Reading the interface of a minibinder against RuvA

The starting design is an 80-residue minibinder with four strands and a helix, modelled against a largely helical surface of RuvA, a subunit of the Holliday junction branch migration complex, from a Gammaproteobacteria bacterium. Every structure here is predicted, and every outcome is computed from those structures rather than measured.

Target sequence: MISRLRGRIVNISDNVLIIDVQGVAYEAEVTGTTLATVVGHEGEVDVYTHLVVRDDTQALYGFSSLAERELFRVLIRVNGIGPKLGLMLLSSLTPEEFATSVADQDVAAMTRVPGVGKKTAERLLMELKDRLDTLPVGAPRAATQKESTAREAELALVSLGYRPVEAARAIDNVYASGEPVEELIRMALQRMLTNA

Starting binder sequence: SPDIAVTVFEITDARGDLLVLLIMRIRREGRTNAELDRAFAEAVRETRRDYELRLEFFAIVRLSDGFSLVIGFFRARRRN

This is the structural model for those sequences.
């Protein structure tokens, strides 16, 4: 119903934004990623939304990207996960951490999220196992013989939206022993953007 | 702080357009997500003193040593 708000931020309190859209102020509870995107921003912002309507409540949830909103929609369809918990999951785990936890079936990682018990974690991981390709990030790469910094830089590029094979090639092209992860990411992005 | 390090890089694309890569390395252990988000928002605010920024991509990456990278990739214009 309400899919996107474009407007000026009137107020921020914790994770709740109030957005003025041509004289109408909407209140949306947002992910940590969305909050980080809009803090300090000047001018109008775009927030992707999901509306939940119940008999006596209406709630807007806000996201920084369509991919993040689609992950939220997948999460809240899992039995035992409502909108509040879905938002907590997205605020507690990065998309990469989420994809890694699903690939590894890491129950302990999921139970560290407030409000997620062992049974809920197991159901979530099992239901998402066959949907890894619907997550906003690719599956973690097996890199048993690769340096930790190279693997970490590859995962960063995957998290930024590159395909795993593209990320691996980009890091391989710039990799040098002893370089910090931050420099590997910079060099890879610089090379890729110059060739685009 | 040894728990938070911010690095800012300039990147130039093939058309000569300026991009900014902001990377915050932050110890995740003992921190809430709200603390993580506030730290990154402050880093972005500090960077906006020198640049006009429009976010293109955002990512968080867990590192093997208990740190995370929080990454913002922006289209940018230098402020005078």
């Amino acid at each position: 119903m309400i899919s996107r708000l474009r407007g000026r931020i009137v107020n921020i309190s914790d994770n709740v934004l109030i957005i003025d859209v041509q004289g109408v102020a909407y209140e949306a509870e947002v992910t940590g990623t969305t909050l980080a995107t809009v803090v300090g921003h000047e001018g109008e912002v775009d927030v992707y939304t999901h509306l939940v309507v119940r008999d006596d409540t209406q709630a807007l949830y806000g996201f920084s990207s369509l991919a993040e909103r689609e992950l939220f929609r997948v999460l809240i369809r899992v039995n035992g996960i409502g909108p509040k918990l879905g938002l907590m999951l997205l605020s507690s785990l990065t998309p990469e951490e989420f994809a890694t936890s699903v690939a590894d079936q890491d129950v302990a990682a999921m139970t560290r999220v407030p409000g997620v018990g062992k049974k809920t974690a197991e159901r979530l991981l099992m239901e998402l196992k066959d949907r890894l390709d619907t997550l906003p990030v690719g599956a973690p790469r097996a890199a048993t013989q690769k340096e930790s910094t190279a693997r970490e830089a590859e995962l960063a590029l995957v998290s930024l939206g590159y395909r795993p094979v593209e990320a691996a090639r980009a890091i391989d092209n710039v990799y040098a022993s002893g370089e910090p992860v931050e420099e590997l990411i910079r060099m890879a992005l610089q090379r890729m953007l110059t060739n685009a | 702080s040894p728990d938070i390090a911010v690095t800012v890089f300039e990147i130039t694309d093939a058309r000569g357009d300026l991009l900014v890569l902001l990377i915050m390395r932050i110890r995740r252990e003992g921190r809430t997500n709200a603390e993580l988000d506030r730290a990154f928002a402050e880093a972005v605010r500090e960077t906006r003193r020198d640049y006009e920024l429009r976010l293109e991509f955002f990512a968080i990456v867990r590192l093997s040593d208990g740190f995370s990278l929080v990454i913002g990739f922006f289209r940018a214009r230098r402020r005078n």

The binder's first two strands lay Phe9, Ile11, Leu21 and Ile23 along the target helix that includes Glu182 through Leu193, and binder Arg25 forms a salt bridge with target Glu182. On the other two strands, Phe57, Ala59 and Ile71 gather around target Leu160, while binder Leu63 and Ser64 meet target Glu152. The binder's helix reaches target Gly32, His41, Ser91 and Ser92. Each candidate is made from, and compared with, the best design so far, called the template.

Candidate 1 combines D13N and A59I and is far inferior by the score. In the template, binder Asp13 only grazes target Leu193, while Ala59 sits against target Ser159 and Leu160. A branched isoleucine may not fit where a methyl group did, but the candidate cannot be placed reliably on the target, and neither substitution is isolated.

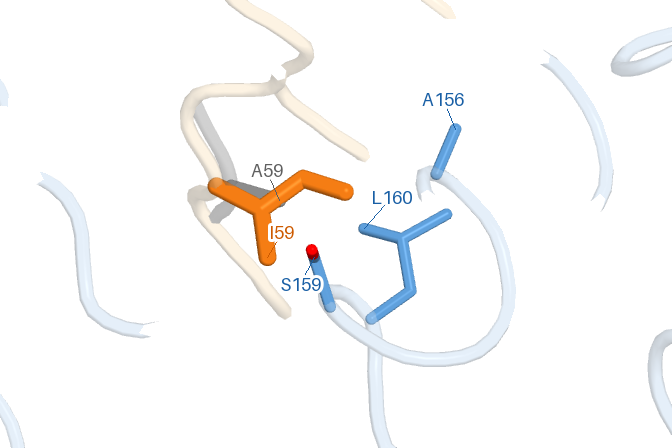
A59I is overlaid on the template's pose near target Ala156, Ser159 and Leu160, with the old side chain gray, the new one orange and target residues blue. Here and below, any dashes link polar atoms that lie close in one sampled model; the text follows the consensus of the predictions, so the two can differ.

With F9N and L63K, the modelled interaction of candidate 2 gets much weaker. Binder Phe9 normally lies across target Glu182, Glu183 and Arg186, and Leu63 rests on target Glu152. Even charged side chains offer carbon stems for packing, which the more polar replacements may cover poorly. No dependable arrangement emerges to check this.

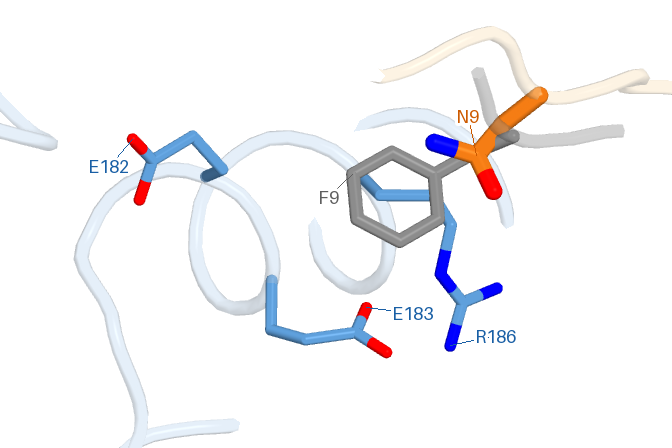
F9N is shown beside target Glu182, Glu183 and Arg186.

Candidate 3 carries D13I and R25Y, a pair predicted to be severely damaging. Its placement is uncertain, but a neutral tyrosine cannot reproduce the salt bridge from binder Arg25 to target Glu182. That loss is a plausible cause, although the substitution at position 13, beside target Leu193, may contribute.

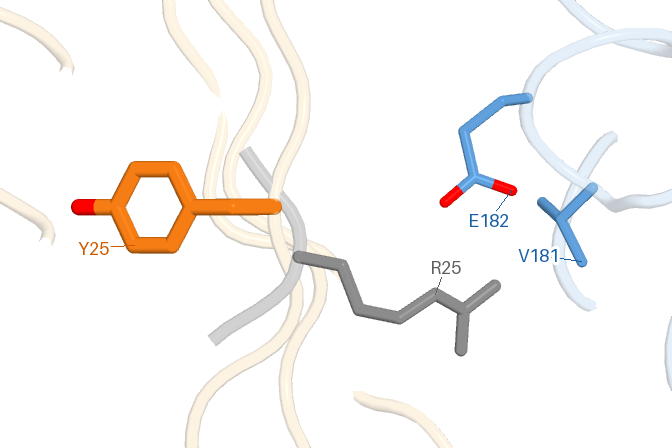
R25Y is overlaid on the template's pose near target Val181 and Glu182.

Candidate 4, with I11L and R62M, is superior by the score. On the binder's first strand, Ile11 touches target Arg186, Leu189 and Gln190, and leucine exchanges Arg186 for Leu193. Binder Met62 gives up the salt bridge to target Glu97. The binder also shifts, losing the links from its Ala14 to target Thr194 and from its Arg28 to target Glu97, as well as the hydrogen bond from its Arg48 to target His41. Leucine's shape may suit the target helix better, but these contacts do not fully explain the gain. This candidate becomes the template.

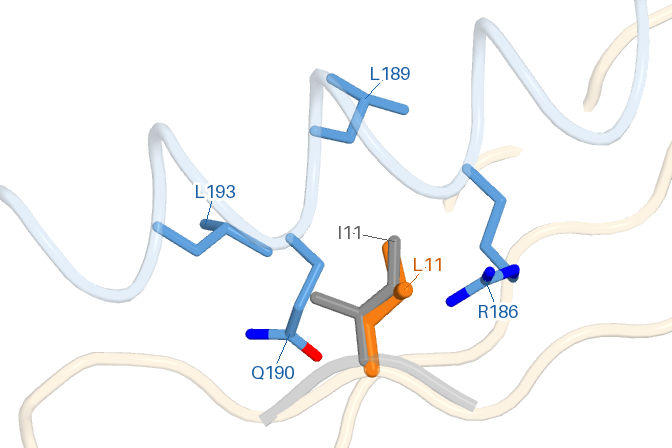
I11L is shown with the old binder overlaid on the new pose, among target Arg186, Leu189, Gln190 and Leu193.

In candidate 5, L11D and D37V are expected to hurt greatly. Binder Asp37 has no stable partner in this template, whereas Leu11 lies against target Leu189, Gln190 and Leu193. Burying a carboxylate among leucines is costly because it must shed water without compensation, which could explain why no convincing complex is predicted.

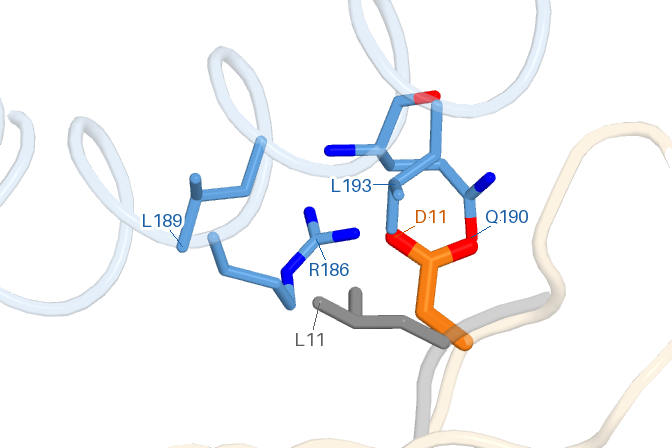
L11D is overlaid on the template's pose near target Leu189, Gln190 and Leu193.

Candidate 6 introduces I23K and E29T, and the modelled interaction gets far weaker. Binder Glu29 is a loop residue without a consistent contact, but Ile23, on the second strand, nestles against target Glu182 and Ile185. Lysine might seem a good partner for the glutamate, yet it probably sacrifices compact nonpolar packing. The model leaves its actual placement unresolved.

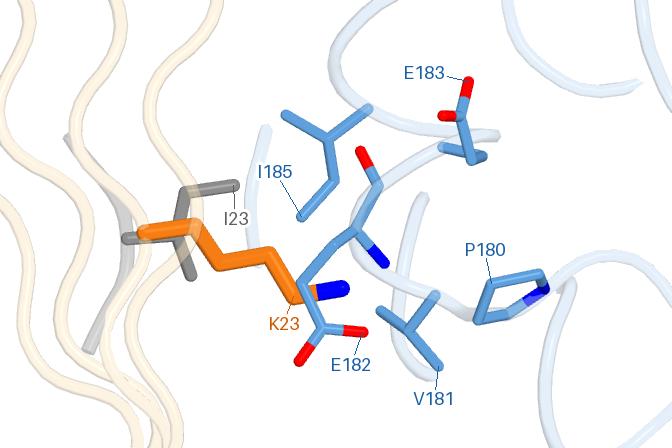
I23K is overlaid on the template's pose near target Val181, Glu182 and Ile185.

The substitutions of candidate 7, F9Y and M62P, are predicted to be tolerated, with no clear change. In a shifted pose, binder Tyr9 keeps the ring's packing against target Glu182, Glu183 and Arg186 and adds a hydrogen bond to Glu183, while Pro62 just brushes target Leu155. An extra hydrogen bond need not pay, since water can supply one too. The template stays.

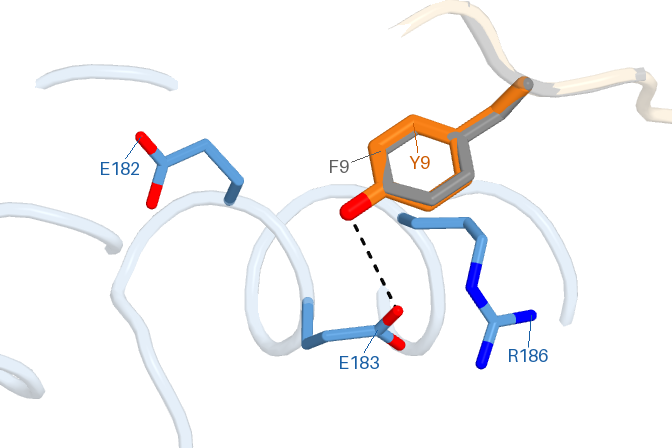
F9Y is shown with the old binder overlaid on the new pose, beside target Glu182, Glu183 and Arg186.

Candidate 8 pairs A59L with I71T and is greatly inferior by the score. Both original binder residues touch target Leu160, so the pair enlarges one side chain in this cluster and makes another smaller and more polar. No reliable pose results. As in candidate 1, crowding at position 59 is a reasonable inference, though again it is not tested alone.

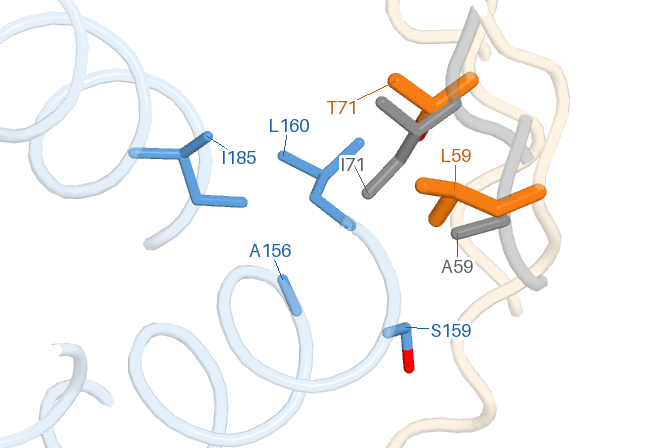
A59L and I71T are shown with target Ala156, Ser159, Leu160 and Ile185.

For candidate 9, L11Y and D13F are predicted to be highly damaging. Both binder positions contact target Leu193 in the template, and two aromatic rings may be too bulky to share that part of the helix. With the binder's position uncertain, no specific clash can be identified.

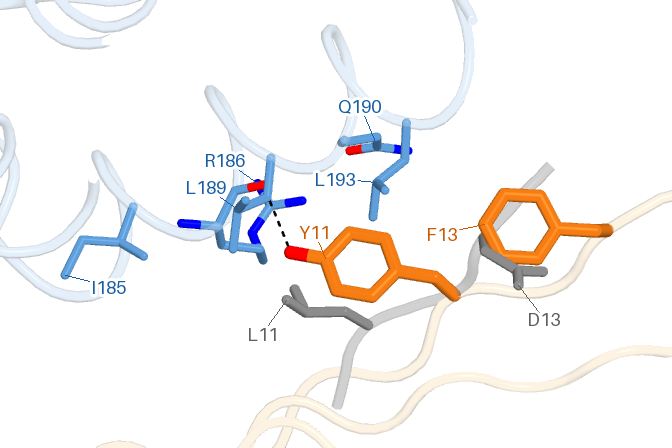
L11Y and D13F are shown near target Leu189, Gln190 and Leu193.

Candidate 10 brings together L19M, M62R and F73L, and the modelled interaction gets stronger. Binder Leu19 and Phe73 both lean on target Leu193 beforehand. In the shifted pose, Met19 only skims it, and neither Leu73 nor the restored Arg62 holds a lasting contact. The local contacts do not explain the improvement. All three substitutions pass into the new template.

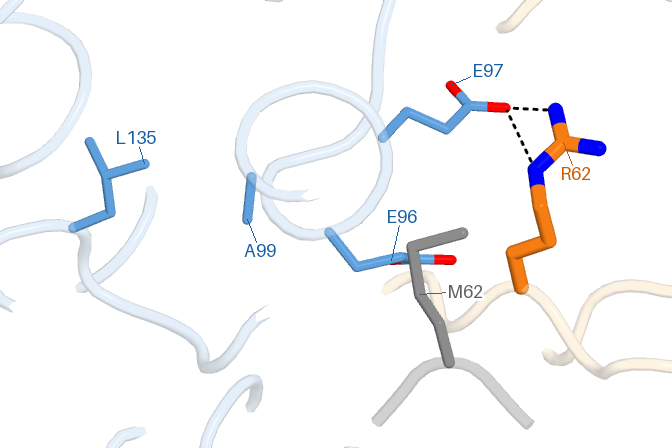
M62R is shown with target Glu96, Glu97, Ala99 and Leu135.

In candidate 11, F9M, L53V and R79M are together expected to hurt. Binder Met9 retains target Arg186 but loses Glu182 and Glu183, while positions 53 and 79 have no regular partner before or after. The pose moves, bringing binder Leu11 against target Leu189. Losing the ring's broad coverage seems the likeliest cost.

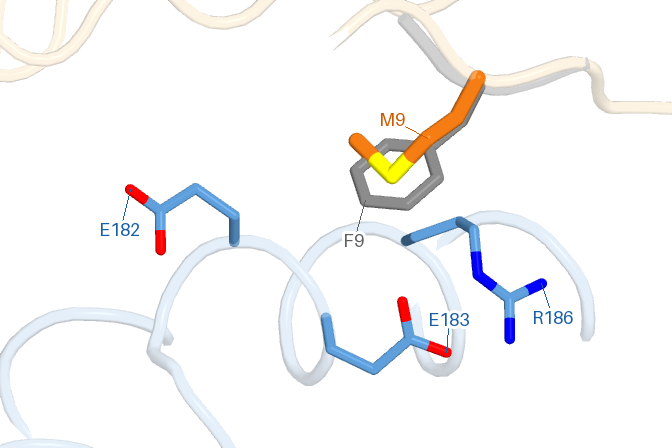
F9M is shown with the old binder overlaid on the new pose, beside target Glu182, Glu183 and Arg186.

Candidate 12, carrying F9N and A41R, is about level by the score, so the template is kept. Binder Asn9 likewise touches only target Arg186. However, as the pose shifts, Arg41 on the binder's helix hydrogen bonds to the backbone of target Val39, and binder Leu69 meets target Glu182. These gains may offset the missing ring. The result also casts suspicion on L63K in candidate 2, although the templates differ.

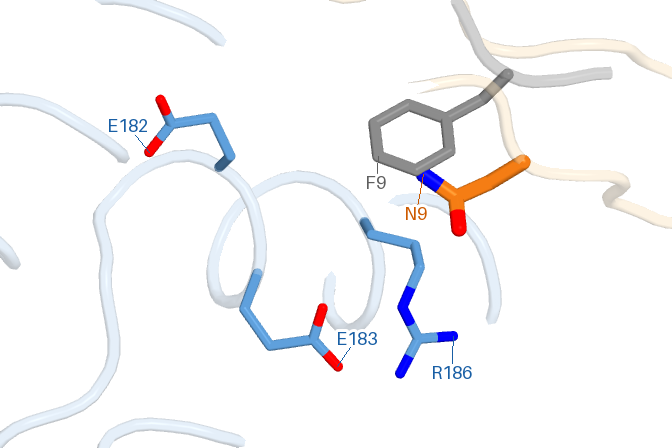
F9N is drawn with target Glu182, Glu183 and Arg186.

With L11M, R38T and R48Q, candidate 13 is inferior by the score. Binder Met11 keeps target Gln190 and Leu193 and adds Leu189, while helix positions 38 and 48 lack persistent contacts in either design. The contacts offer no clear reason. Methionine's flexibility or the removal of two positive charges might be responsible.

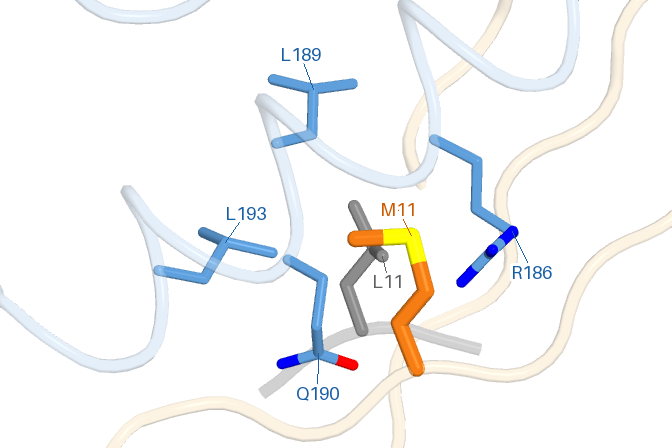
L11M is shown among target Arg186, Leu189, Gln190 and Leu193.

Candidate 14 combines I23K with R48A, and the modelled interaction gets much weaker. Binder Arg48 has no firm contact in the template, whereas Ile23 still packs against target Glu182 and Ile185. Lysine at position 23 has now accompanied the loss of a credible pose with two different companions, strengthening the inference that this site needs a nonpolar side chain.

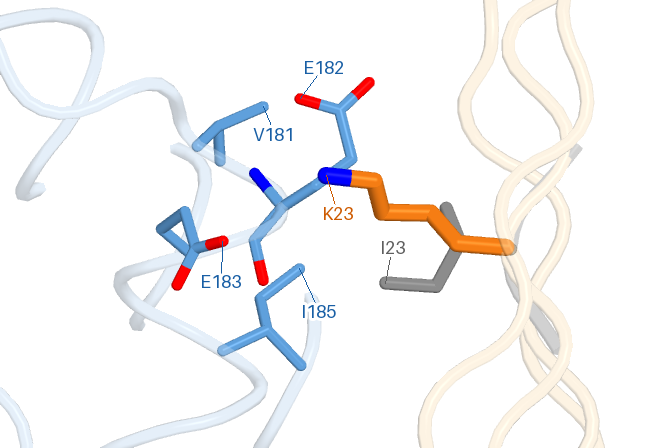
I23K is overlaid on the template's pose beside target Glu182, Glu183 and Ile185.

Candidate 15 makes N33R and F57R, which are predicted to be advantageous. Binder Asn33 has no settled contact in the template, but Arg33 hydrogen bonds to target Thr33 and the backbone of target Leu90 and Leu93, and lies against Ser92 and Thr94. On the third strand, binder Arg57 preserves phenylalanine's packing against target Leu160, hydrogen bonds to that residue's backbone, and both packs and hydrogen bonds with target Tyr162. Binder Arg48 also gains a hydrogen bond to the backbone of target Thr37. Arginine probably suits these sites because its long stem packs while its tip donates hydrogen bonds. The pair shares the credit and enters the template.

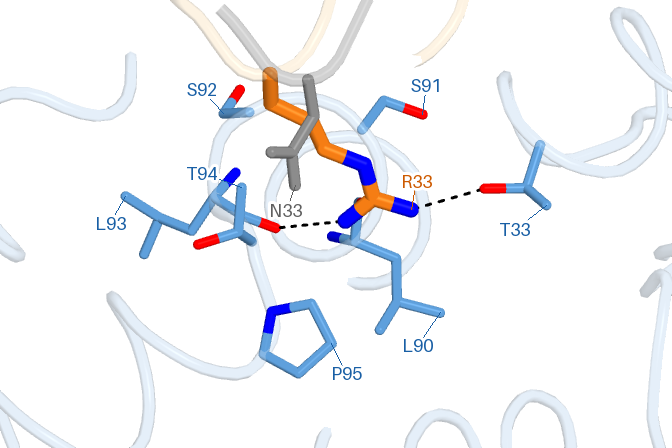
N33R is shown with target Thr33 and the target stretch from Leu90 to Pro95.

In candidate 16, S64H and S68I are expected to hurt substantially. Binder Ser64, in a loop, hydrogen bonds to target Glu152 through both backbone and side chain. His64 keeps those bonds and adds packing, and position 68 stays uninvolved. The contacts leave this large drop unexplained, although the loop may prefer a small residue.

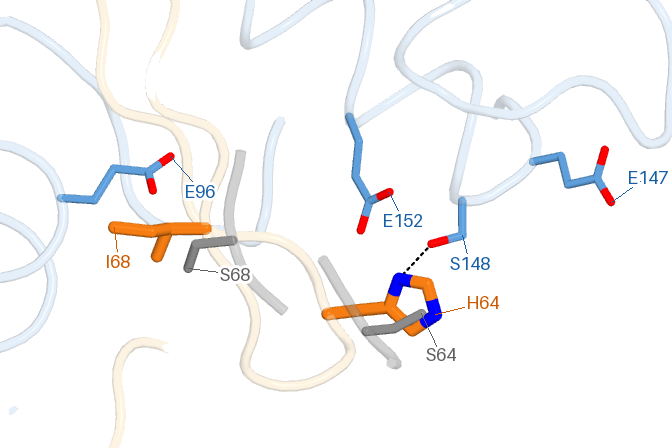
S64H and S68I are shown with target Glu96, Glu147, Ser148 and Glu152.

Candidate 17, with R62S and S64K, is far inferior by the score. Binder Ser62 replaces arginine's packing against target Glu96 with hydrogen bonds. Binder Lys64 keeps the backbone bond to target Glu152 and reaches the backbone of target Glu147, but loses serine's side-chain bond. Elsewhere, binder Val44 and Arg48 gain packing against target Val39 and Val38 respectively, while binder Glu52 comes close to the similarly charged target Glu42. That repulsion may contribute, as may a larger residue at position 64, a feature shared with candidate 16.

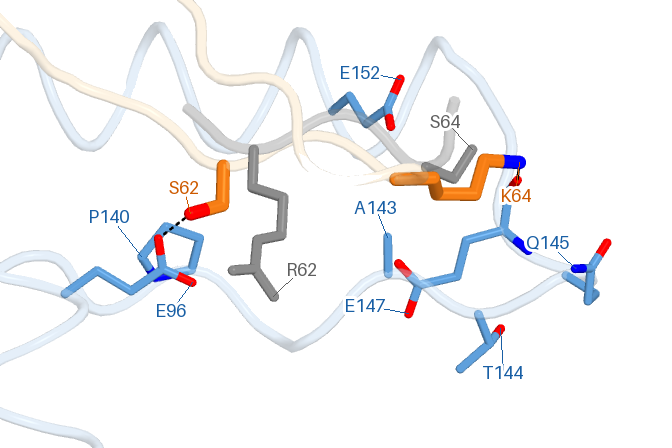
S64K and R62S are shown with target Glu96, Glu147 and Glu152.

The best design overall is candidate 15, which is far superior to the start by the score and has a confidently predicted interface. It carries I11L, L19M, N33R, F57R and F73L, with position 62 back at its original arginine.

Final binder sequence: SPDIAVTVFELTDARGDLMVLLIMRIRREGRTRAELDRAFAEAVRETRRDYELRLERFAIVRLSDGFSLVIGLFRARRRN

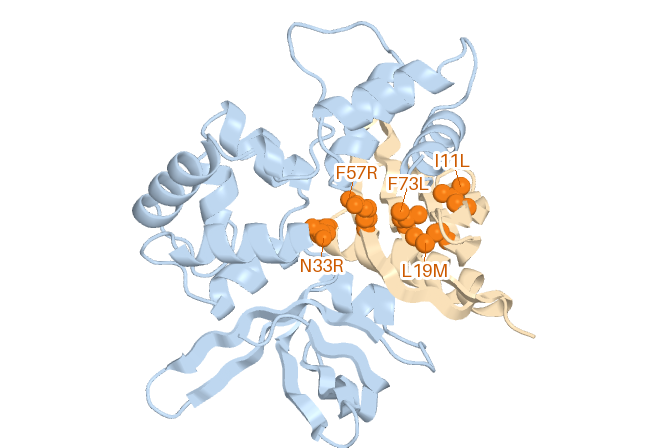
The whole final complex is shown with the target pale blue, the binder pale orange and the side chains that differ from the start as orange spheres.

Along the target helix from Glu182 to Leu193, the predictions favor a mostly nonpolar binder face, with leucine at 11 and 21 and isoleucine at 23, flanked by the Arg25 salt bridge. An aromatic ring at binder position 9 gives the broadest coverage, though it appears replaceable when contacts are gained elsewhere. Around target Leu160 they favor a small Ala59 and a nonpolar Ile71 on the binder, and at target Glu152 they favor binder Leu63 and a small, hydrogen-bonding Ser64. At binder positions 33 and 57 they favor long hydrogen-bond donors that can reach the target backbone.

Because every candidate changes several residues, the cautions remain inferences. The predictions argue against charge at binder positions 11, 23 and 63, paired aromatic rings at 11 and 13, extra bulk at 59 or 64, and removal of the positive charge at 25.